# Side-chain replacements in a nanobody against a Massilia PEP-CTERM protein

The target was a PEP-CTERM protein-sorting domain-containing protein from Massilia.

Target sequence: MKSNNALPKPALLATLLLSVVMPAHAEITVFTNEASFLSAVQAAGTDRFDDLPTSELEAQLSRTAGAYGYRINAGPGDGGFFPVMNNGDVYLAPTLASDVVSFSAFSLGVFGFGGSFFATDAYGSYVSGRTIELTAMDGSGSTSYTLEGSSPTSFLGFLSTNPLTEVSLRTIGEQGNVYWATANDVVLAVPEPSAYAMFLVGAGIAACSVRRRRRVPYTSAK

Starting nanobody, numbered sequentially along the chain: QVQLQESGGGLVQAGGSLRLSCAASGSSLSTSIVGWYRQAPGKQRELLASISFNGYTNYADSVKDRFTISRDNAKNTVYLQINSLKPEDTAVYYCNSELYILGKSALQYWGQGTQVTVSS

Predicted structure:
């Protein structure tokens, strides 16, 4: 019994391959190692916050990191920011513990975002064992990462195949243990050309082997 | 000026239920940790339930499974549903709001309280 009548070899093989090939999808890669992040990007610029006074600031700050401009907002309470000096370093934290810190309005098309993100108490001192969440967004989706017990020397980075539109930083900790989501040494960058090639290979492998999706186009994604 | 106003108390028979409300003006409760307390005559004020700005709730063991705290941000109001009431639940019930500000002690605000009386 040969019931392959629906499979003329040349045309139907192309159809079967099409059903496995998913369209390219924007991908946000997470880095917890700074050296790995920096080797995947180029033209990195860092905002160290050292110019900020240790006084209450507005709920929207215009910032630079090397050649990149960007904006930092605290909301929805709009309580502003209160930079804290600790051991000669300036950290950025929202004035209200309940406010989410958002990084956005990147001036030159930013694909890489990183820095040190950690929890502090009401006096700007590092607090271990607390949970904060970062969410990176581009034009096609988002990726969240939860940091448990990160320190002022820890690193988290995101590298997207599309320009980033926003990164948010918030507490998600337990009731009764109030802490502030705190940022330092924000790094903005674009992909290293070889990293871009690696993203295309990775997306292709995922689409062919493990990715389950419906449709969606290809010609320019890459 | 932040003000908290409790309502929904009153006289109720044992086994009955009440829904207490804590309405705020002058600030948003969504940015605060809100707690319900009660104080019977001659006793210390005790925490019954709280709800954080991240939505986590907590309950004292004595009222677990009978009381439920919830928040309606559109009405800037926190509720305490108190079920299966007993005479020993008779007390003045207070709402408390704590706002956590970097560099300062938390700002606390208290309502005036609402009387709950449970008759046998």
């Amino acid at each position: 019994m040969k019931s392959n009548n629906a499979l003329p070899k040349p045309a139907l093989l192309a159809t079967l391959l099409l059903s496995v090939v998913m369209p390219a999808h924007a991908e946000i890669t997470v880095f917890t190692n700074e050296a790995s992040f920096l080797s995947a990007v180029q033209a990195a610029g860092t905002d160290r916050f050292d110019d900020l006074p240790t006084s209450e600031l507005e709920a929207q700050l215009s910032r630079t990191a090397g050649a990149y401009g960007y904006r930092i907002n605290a909301g929805p309470g709009d309580g502003g920011f209160f930079p804290v000096m600790n051991n000669g370093d300036v950290y950025l934290a929202p004035t209200l513990a309940s406010d989410v810190v958002s990084f956005s309005a990147f001036s030159l098309g930013v694909f890489g975002f990183g820095g040190s993100f950690f929890a502090t108490d009401a006096y700007g001192s590092y607090v271990s064992g607390r949970t904060i969440e970062l969410t990176a967004m581009d034009g096609s989706g988002s990726t969240s990462y939860t940091l448990e017990g990160s320190s002022p020397t820890s690193f988290l980075g995101f590298l997207s195949t599309n320009p980033l539109t926003e990164v948010s930083l918030r507490t998600i900790g337990e009731q009764g243990n109030v802490y502030w989501a705190t940022a330092n040494d924000v790094v903005l960058a674009v992909p290293e050309p070889s990293a871009y090639a690696m993203f295309l290979v990775g997306a292709g492998i995922a689409a062919c082997s493990v990715r389950r999706r419906r449709r969606v186009p290809y010609t320019s994604a890459k | 000026q932040v003000q908290l106003q409790e309502s929904g108390g009153g006289l109720v028979q044992a086994g009955g239920s009440l829904r207490l409300s804590c309405a705020a003006s002058g600030s948003s409760l969504s940015t605060s940790i809100v707690g319900w307390y009660r104080q019977a005559p001659g006793k210390q004020r005790e925490l019954l339930a709280s709800i954080s700005f991240n939505g986590y709730t907590n309950y004292a063991d004595s009222v677990k499974d009978r009381f439920t705290i919830s928040r309606d941000n559109a009405k800037n109001t926190v509720y305490l549903q108190i079920n299966s009431l007993k005479p020993e639940d008779t007390a003045v019930y207070y709402c408390n709001s704590e706002l956590y500000i970097l560099g300062k002690s938390a700002l606390q605000y208290w309502g005036q309280g609402t009387q709950v009386t449970v008759s046998s």

All structures and binding effects described here were computed, not measured.

## 1. S50->H + F53->W + L102->F + G103->V

In the binder's CDR2, S50 hydrogen-bonded to target Q175, and F53 lay against target A97, S98 and V178. In CDR3, L102 nestled among target F82, T95, A122 and W180, while G103 made a main-chain hydrogen bond with A122. The variant was far inferior to the starting design by the score.

H50 had no stable partner, W53 lost target V178, and binder N54 and Y56 lost their hydrogen bonds. Although F102 and V103 touched more of the target, the added bulk may have unseated CDR2. The starting design remained the incumbent.

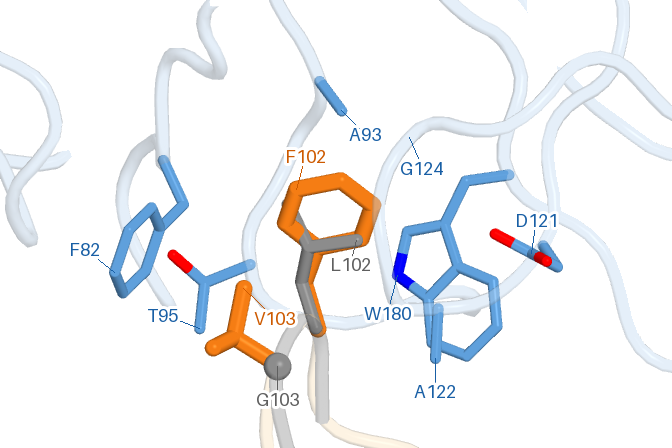
L102->F + G103->V near target F82, T95, A122 and W180, with old side chains gray, new ones orange and target residues blue. Dashes in these pictures mark polar contacts in a single prediction; the description keeps to bonds found in a majority of the models.

## 2. G103->F

Binder G103 had only its backbone bond to target A122. Phenylalanine here was predicted to boost binding, and the variant became the incumbent.

The bond survived, and the new ring met target F82, V84 and Y123. It probably covered a hydrophobic, partly aromatic patch that glycine had left exposed.

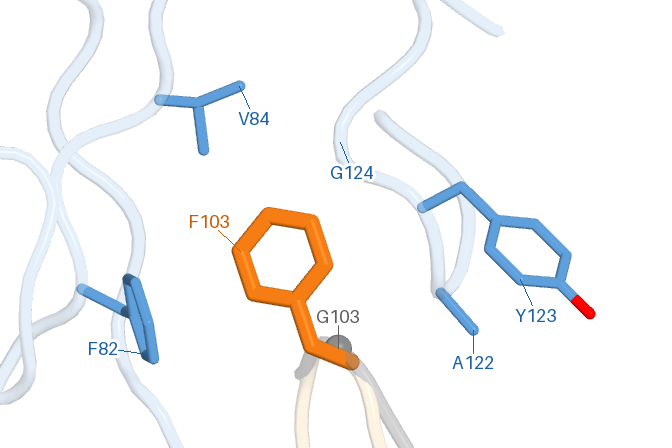
G103->F beside target F82, V84, A122 and Y123.

## 3. T31->G + E98->Q + F103->G + S105->E

The backbone of binder T31, in CDR1, bonded to target S98, and F103 covered target F82, V84 and Y123. Binder E98 and S105 had no lasting contacts. By the score, this combination was inferior to the incumbent.

The backbone bonds persisted and Q98 and E105 found no partners, but the ring contacts at 103 vanished. That loss was the likeliest cause, since it undid the previous gain.

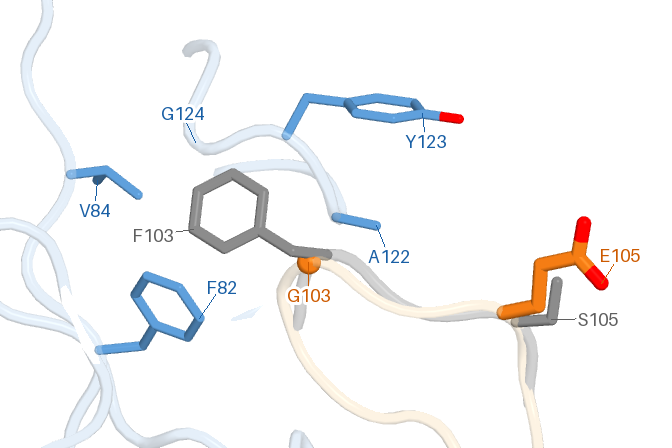
F103->G + S105->E with target F82, V84, A122 and Y123.

## 4. T31->L

Binder T31 held target S98 through its backbone alone. The leucine variant proved superior by the score and was carried forward.

L31 kept that bond and laid its side chain against target P76, G77 and S98. Longer and less polar than threonine, leucine apparently reached a loop surface that had gone unused.

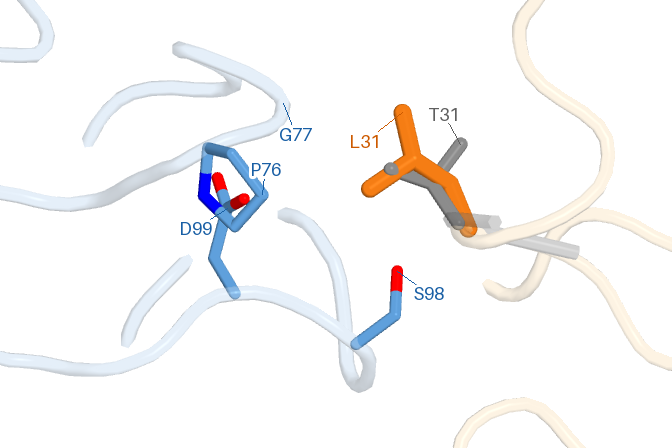
T31->L beside target P76, G77 and S98.

## 5. Y56->I

Binder Y56 hydrogen-bonded to the backbone of target I172 and rested along I172, G173 and E174. Isoleucine left predicted binding about the same, so the incumbent stayed.

I56 only grazed target I172, and binder F103 lost a contact with target G124. The contacts did not explain why this cost so little; perhaps the tyrosine's hydrogen bond was worth little more than one to water.

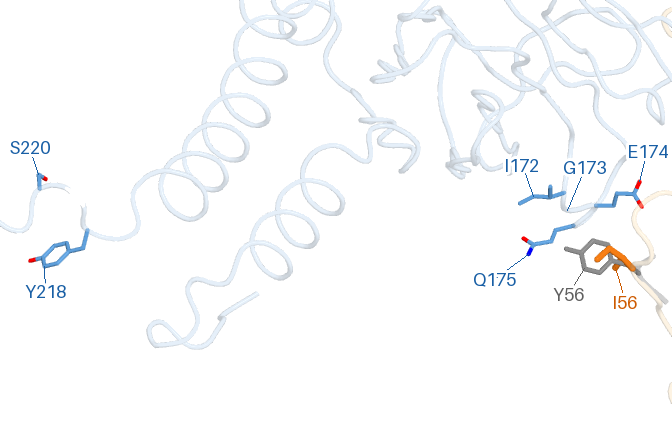
Y56->I along target I172, G173, E174 and Q175.

## 6. N58->T

In the incumbent, binder N58 merely brushed target Q175. The score was essentially unchanged with threonine, which was not adopted.

T58 made no persistent contact, suggesting that this position at the edge of the interface contributed little.

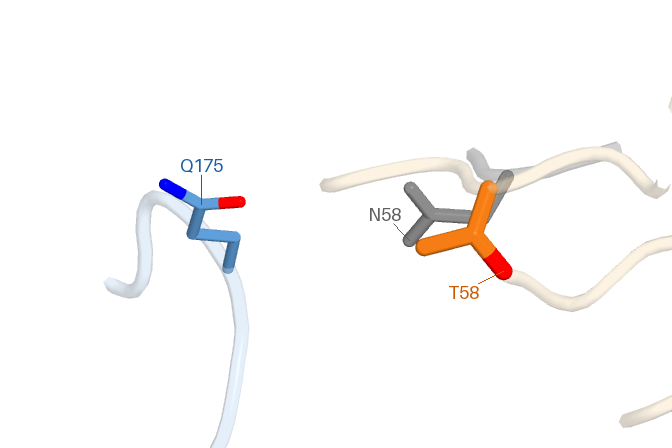
N58->T near target Q175.

## 7. L31->W

Binder L31 leaned on target P76, G77 and S98. Replacing it with tryptophan was predicted to diminish binding, and leucine was retained.

W31 still reached target P76 and G77 and kept the backbone bond, but no longer fitted against S98. A broad, rigid indole probably followed this surface less well than leucine did.

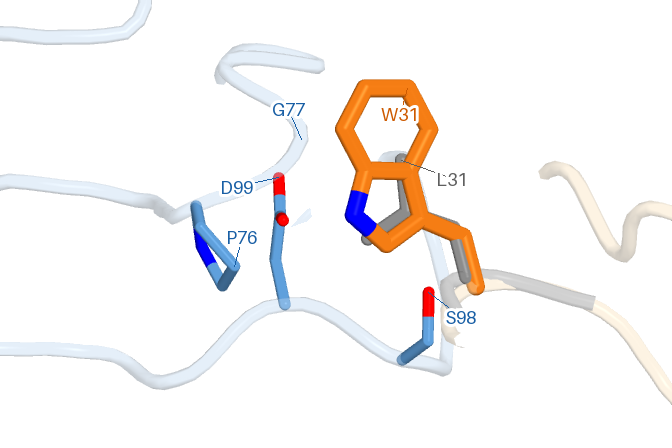
L31->W beside target P76, G77 and S98.

## 8. L99->Y + Y100->I + L102->V + K104->H

Along the binder's CDR3, L99 touched target L96, Y100 lay on target V178 and W180, and L102 sat among target F82, T95, A122 and W180. Binder K104 formed a salt bridge with target E56. The variant came out far inferior by the score and was dropped.

Y99, I100 and V102 kept their predecessors' partners, while H104 traded the salt bridge for contact with target A122 and Y123. Binder F103 slipped off target V84 and G124. The lost charge pair or a looser fit of the smaller, beta-branched residues could have been responsible, but neither was isolated.

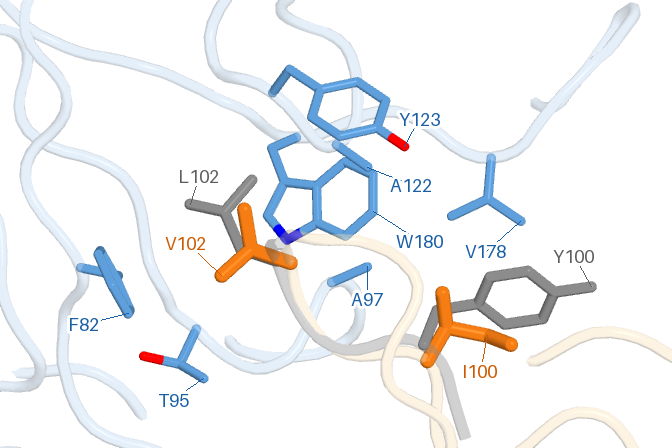
L102->V + Y100->I among target F82, T95, A97, V178 and W180.

## 9. Y56->W + T57->L + Y100->F + A106->P

Binder Y56 ran along target I172 to E174, and Y100 contacted target V178 and W180 while pairing with the backbone of A97. Binder T57 and A106 had no regular partners. Together these replacements were predicted to boost binding, and all passed into the new incumbent.

W56 hydrogen-bonded to the backbones of target I172 and G173 and extended to Q175. F100 preserved the tyrosine's contacts, and L57 and P106 stayed off the target. Binder N54 gained contact with target I172 but lost a hydrogen bond to T171. Better coverage of the target loop by the indole was a plausible reason, though proline might also have stiffened CDR3, and no single replacement could be credited.

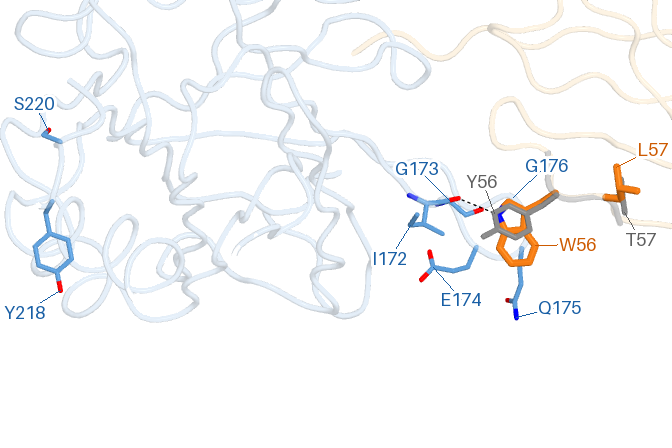
Y56->W + T57->L along target I172, G173, E174 and Q175.

## 10. F53->P

The ring of binder F53 spanned target A97, S98 and V178. Proline was predicted to diminish binding sharply and was not kept.

P53 touched only target S98. Its short ring evidently could not bridge the two target loops, and it may also have strained the CDR2 backbone.

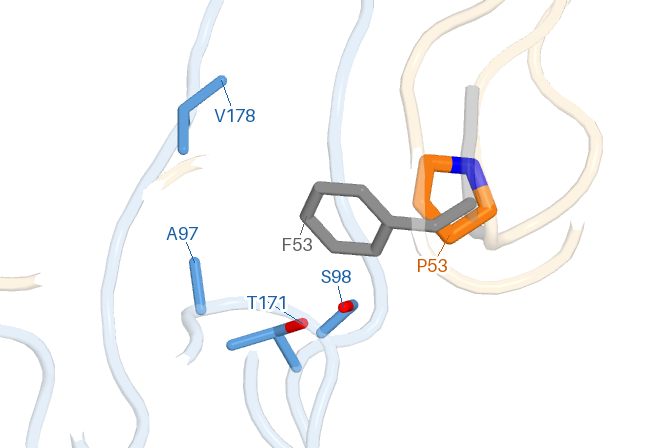
F53->P facing target A97, S98 and V178.

## 11. W56->S + I101->R + L102->V + F103->A

Binder W56 lined target G173 to Q175, and I101 skimmed target T95, L96 and W180. Binder L102 and F103 covered the hydrophobic surface around target F82. This variant was far inferior by the score, leaving the incumbent in place.

No reliable binding orientation emerged, so new contacts could not be assigned. Shrinking several hydrophobic side chains while adding a charge presumably removed too much of the interface.

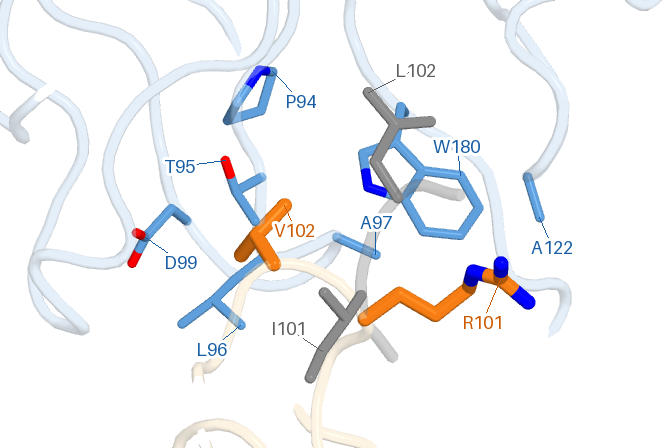
L102->V + I101->R, with the variant laid onto the incumbent's pose, near target T95, L96, A122 and W180.

## 12. N54->S

Binder N54 now hydrogen-bonded to the backbone of target T171 and touched I172. Serine was inferior by the score, so asparagine stayed.

S54 bonded instead to target E174 and the backbone of G173, and binder S52 and F53 also engaged E174. Meanwhile binder W56 lost its hydrogen bonds and its contact with E174. The new polar interactions seemingly did not repay the disruption of the old arrangement.

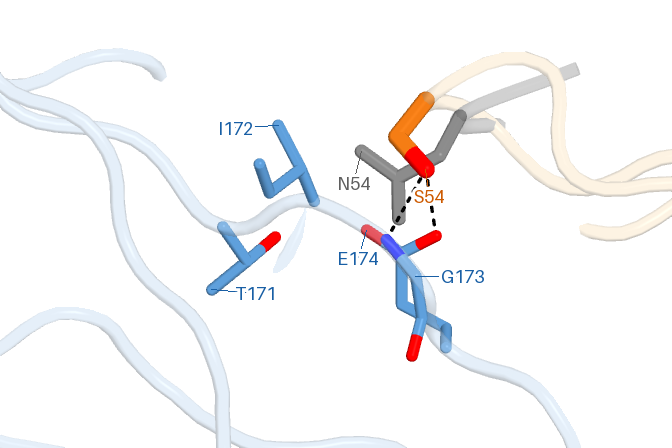
N54->S beside target T171, I172, G173 and E174.

## 13. L102->I

Binder L102 filled the space between target F82, T95, A122 and W180, pairing with the backbone of T95. Isoleucine made no appreciable difference to predicted binding, and the incumbent stood.

I102 reproduced all of those contacts, although binder F103 lost target G124. The site appeared to tolerate different branching when hydrophobic volume was conserved.

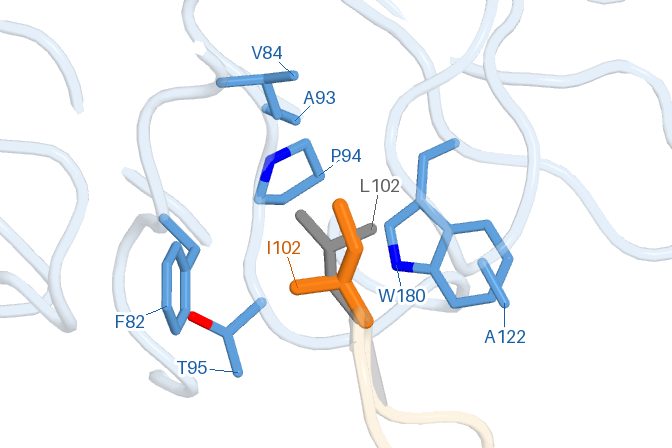
L102->I among target F82, T95, A122 and W180.

## 14. F53->T

Binder F53 rested across target A97, S98 and V178. With threonine there, the variant was far inferior by the score and was discarded.

Like proline, T53 reached only target S98. Binder W56 lost its bond to target I172, while I101 settled against target L96. Because threonine lacks proline's backbone constraint, the two results together pointed to the missing phenyl ring as the main cost.

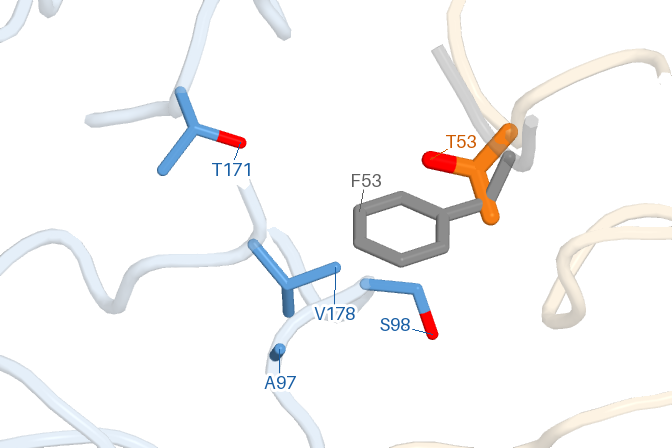
F53->T facing target A97, S98 and V178.

## 15. L99->I + F100->N + I101->P + F103->G

Binder L99 contacted target L96, F100 lay on target V178 and W180, and I101 made only glancing contacts. Binder F103 covered target F82, V84, Y123 and G124. The set was predicted to diminish binding greatly, and none of it was retained.

G103 kept only its backbone bond, I99 withdrew to a light touch, and P101 remained marginal. N100 placed a polar amide against target V178 and W180. Farther off, binder L31 lost target P76 and F53 lost target V178, though N54 gained a bond to target T171. The loss of aromatic surface probably loosened the whole fit.

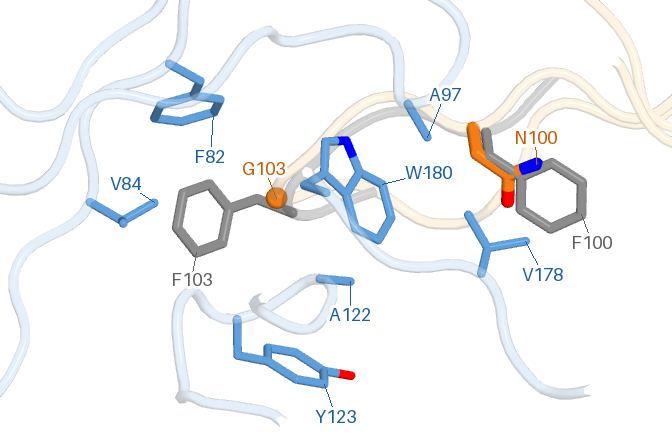
F100->N + F103->G with target F82, V84, Y123, V178 and W180.

## 16. L31->Q + I33->V + S52->N + L102->T

Binder L31 met target P76, G77 and S98, while I33 and S52 lightly touched the loop around target G176. Binder L102 occupied its site between target F82, T95, A122 and W180. By the score the variant was far inferior, and the incumbent held.

Q31 added a hydrogen bond to target S98 but lost P76, and V33 and N52 stayed peripheral. T102 bonded to target W180 and the backbones of P94 and T95, giving up close packing with A122 and W180. Polar groups must shed water to form such bonds, which likely made them poor substitutes for buried leucines.

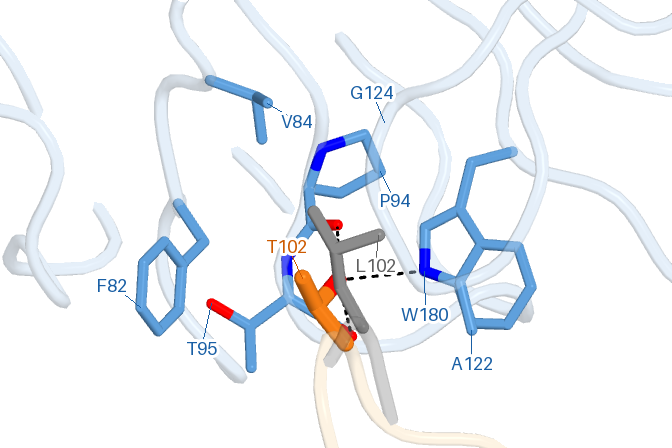
L102->T among target F82, P94, T95, A122 and W180.

## 17. L31->P + W56->Y + N58->D + F100->Y

Binder L31 lay against target P76, G77 and S98, and W56 engaged target I172 to Q175. Binder N58 grazed target Q175 and G176, while F100 sat on target V178 and W180. These replacements were predicted to diminish binding and were not carried forward.

P31 retained just the backbone bond, Y56 touched only target E174, and D58 had no consistent contact. Y100 matched the phenylalanine's contacts, so the thinner packing at 31 and 56 seemed the more probable cause.

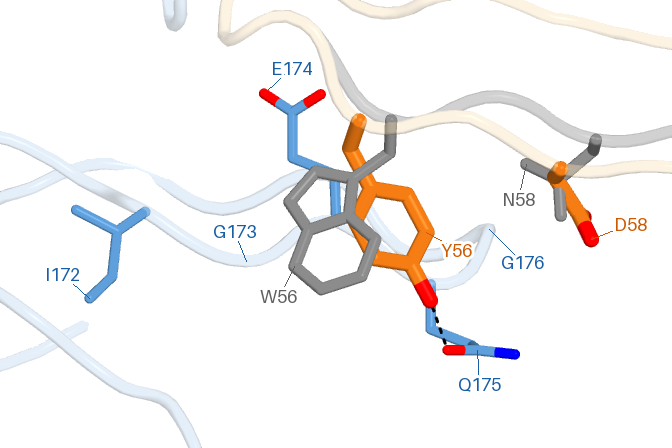
W56->Y + N58->D along target I172 to G176.

## The final design

The best design overall was variant 9, far superior to the start by the score and with a confidently predicted interface. It carried T31->L + Y56->W + T57->L + Y100->F + G103->F + A106->P.

Final sequence: QVQLQESGGGLVQAGGSLRLSCAASGSSLSLSIVGWYRQAPGKQRELLASISFNGWLNYADSVKDRFTISRDNAKNTVYLQINSLKPEDTAVYYCNSELFILFKSPLQYWGQGTQVTVSS

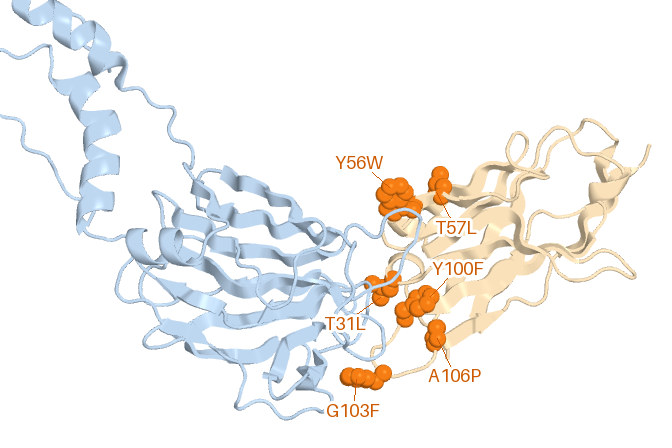
The final complex, with the target pale blue, the binder pale orange and side chains that differ from the start as orange spheres.

## What this target wants from a binder

The predictions favored a CDR3 whose backbone at 100, 102 and 103 paired with target A97, T95 and A122, with hydrophobic side chains around those bonds. That meant an aromatic ring at 100 over target V178 and W180, leucine or isoleucine at 102 between target F82 and W180, and phenylalanine at 103 against target F82, V84 and Y123. Binder L99 and the K104 salt bridge may have helped, but neither was tested alone.

Outside CDR3, the predictions favored leucine at binder 31 against target P76, G77 and S98, and depended heavily on phenylalanine at 53 spanning target A97, S98 and V178. Along target T171 to Q175, they preferred asparagine over serine at binder 54 and were compatible with tryptophan at 56, whose benefit was never isolated.

They disfavored small residues at binder 53 or 103, tryptophan at 31, and combinations that put polar side chains at 100 or 102. Extra contacts or hydrogen bonds did not by themselves improve predicted binding. The clearest gains came from hydrophobic side chains of suitable size that left the backbone bonds intact.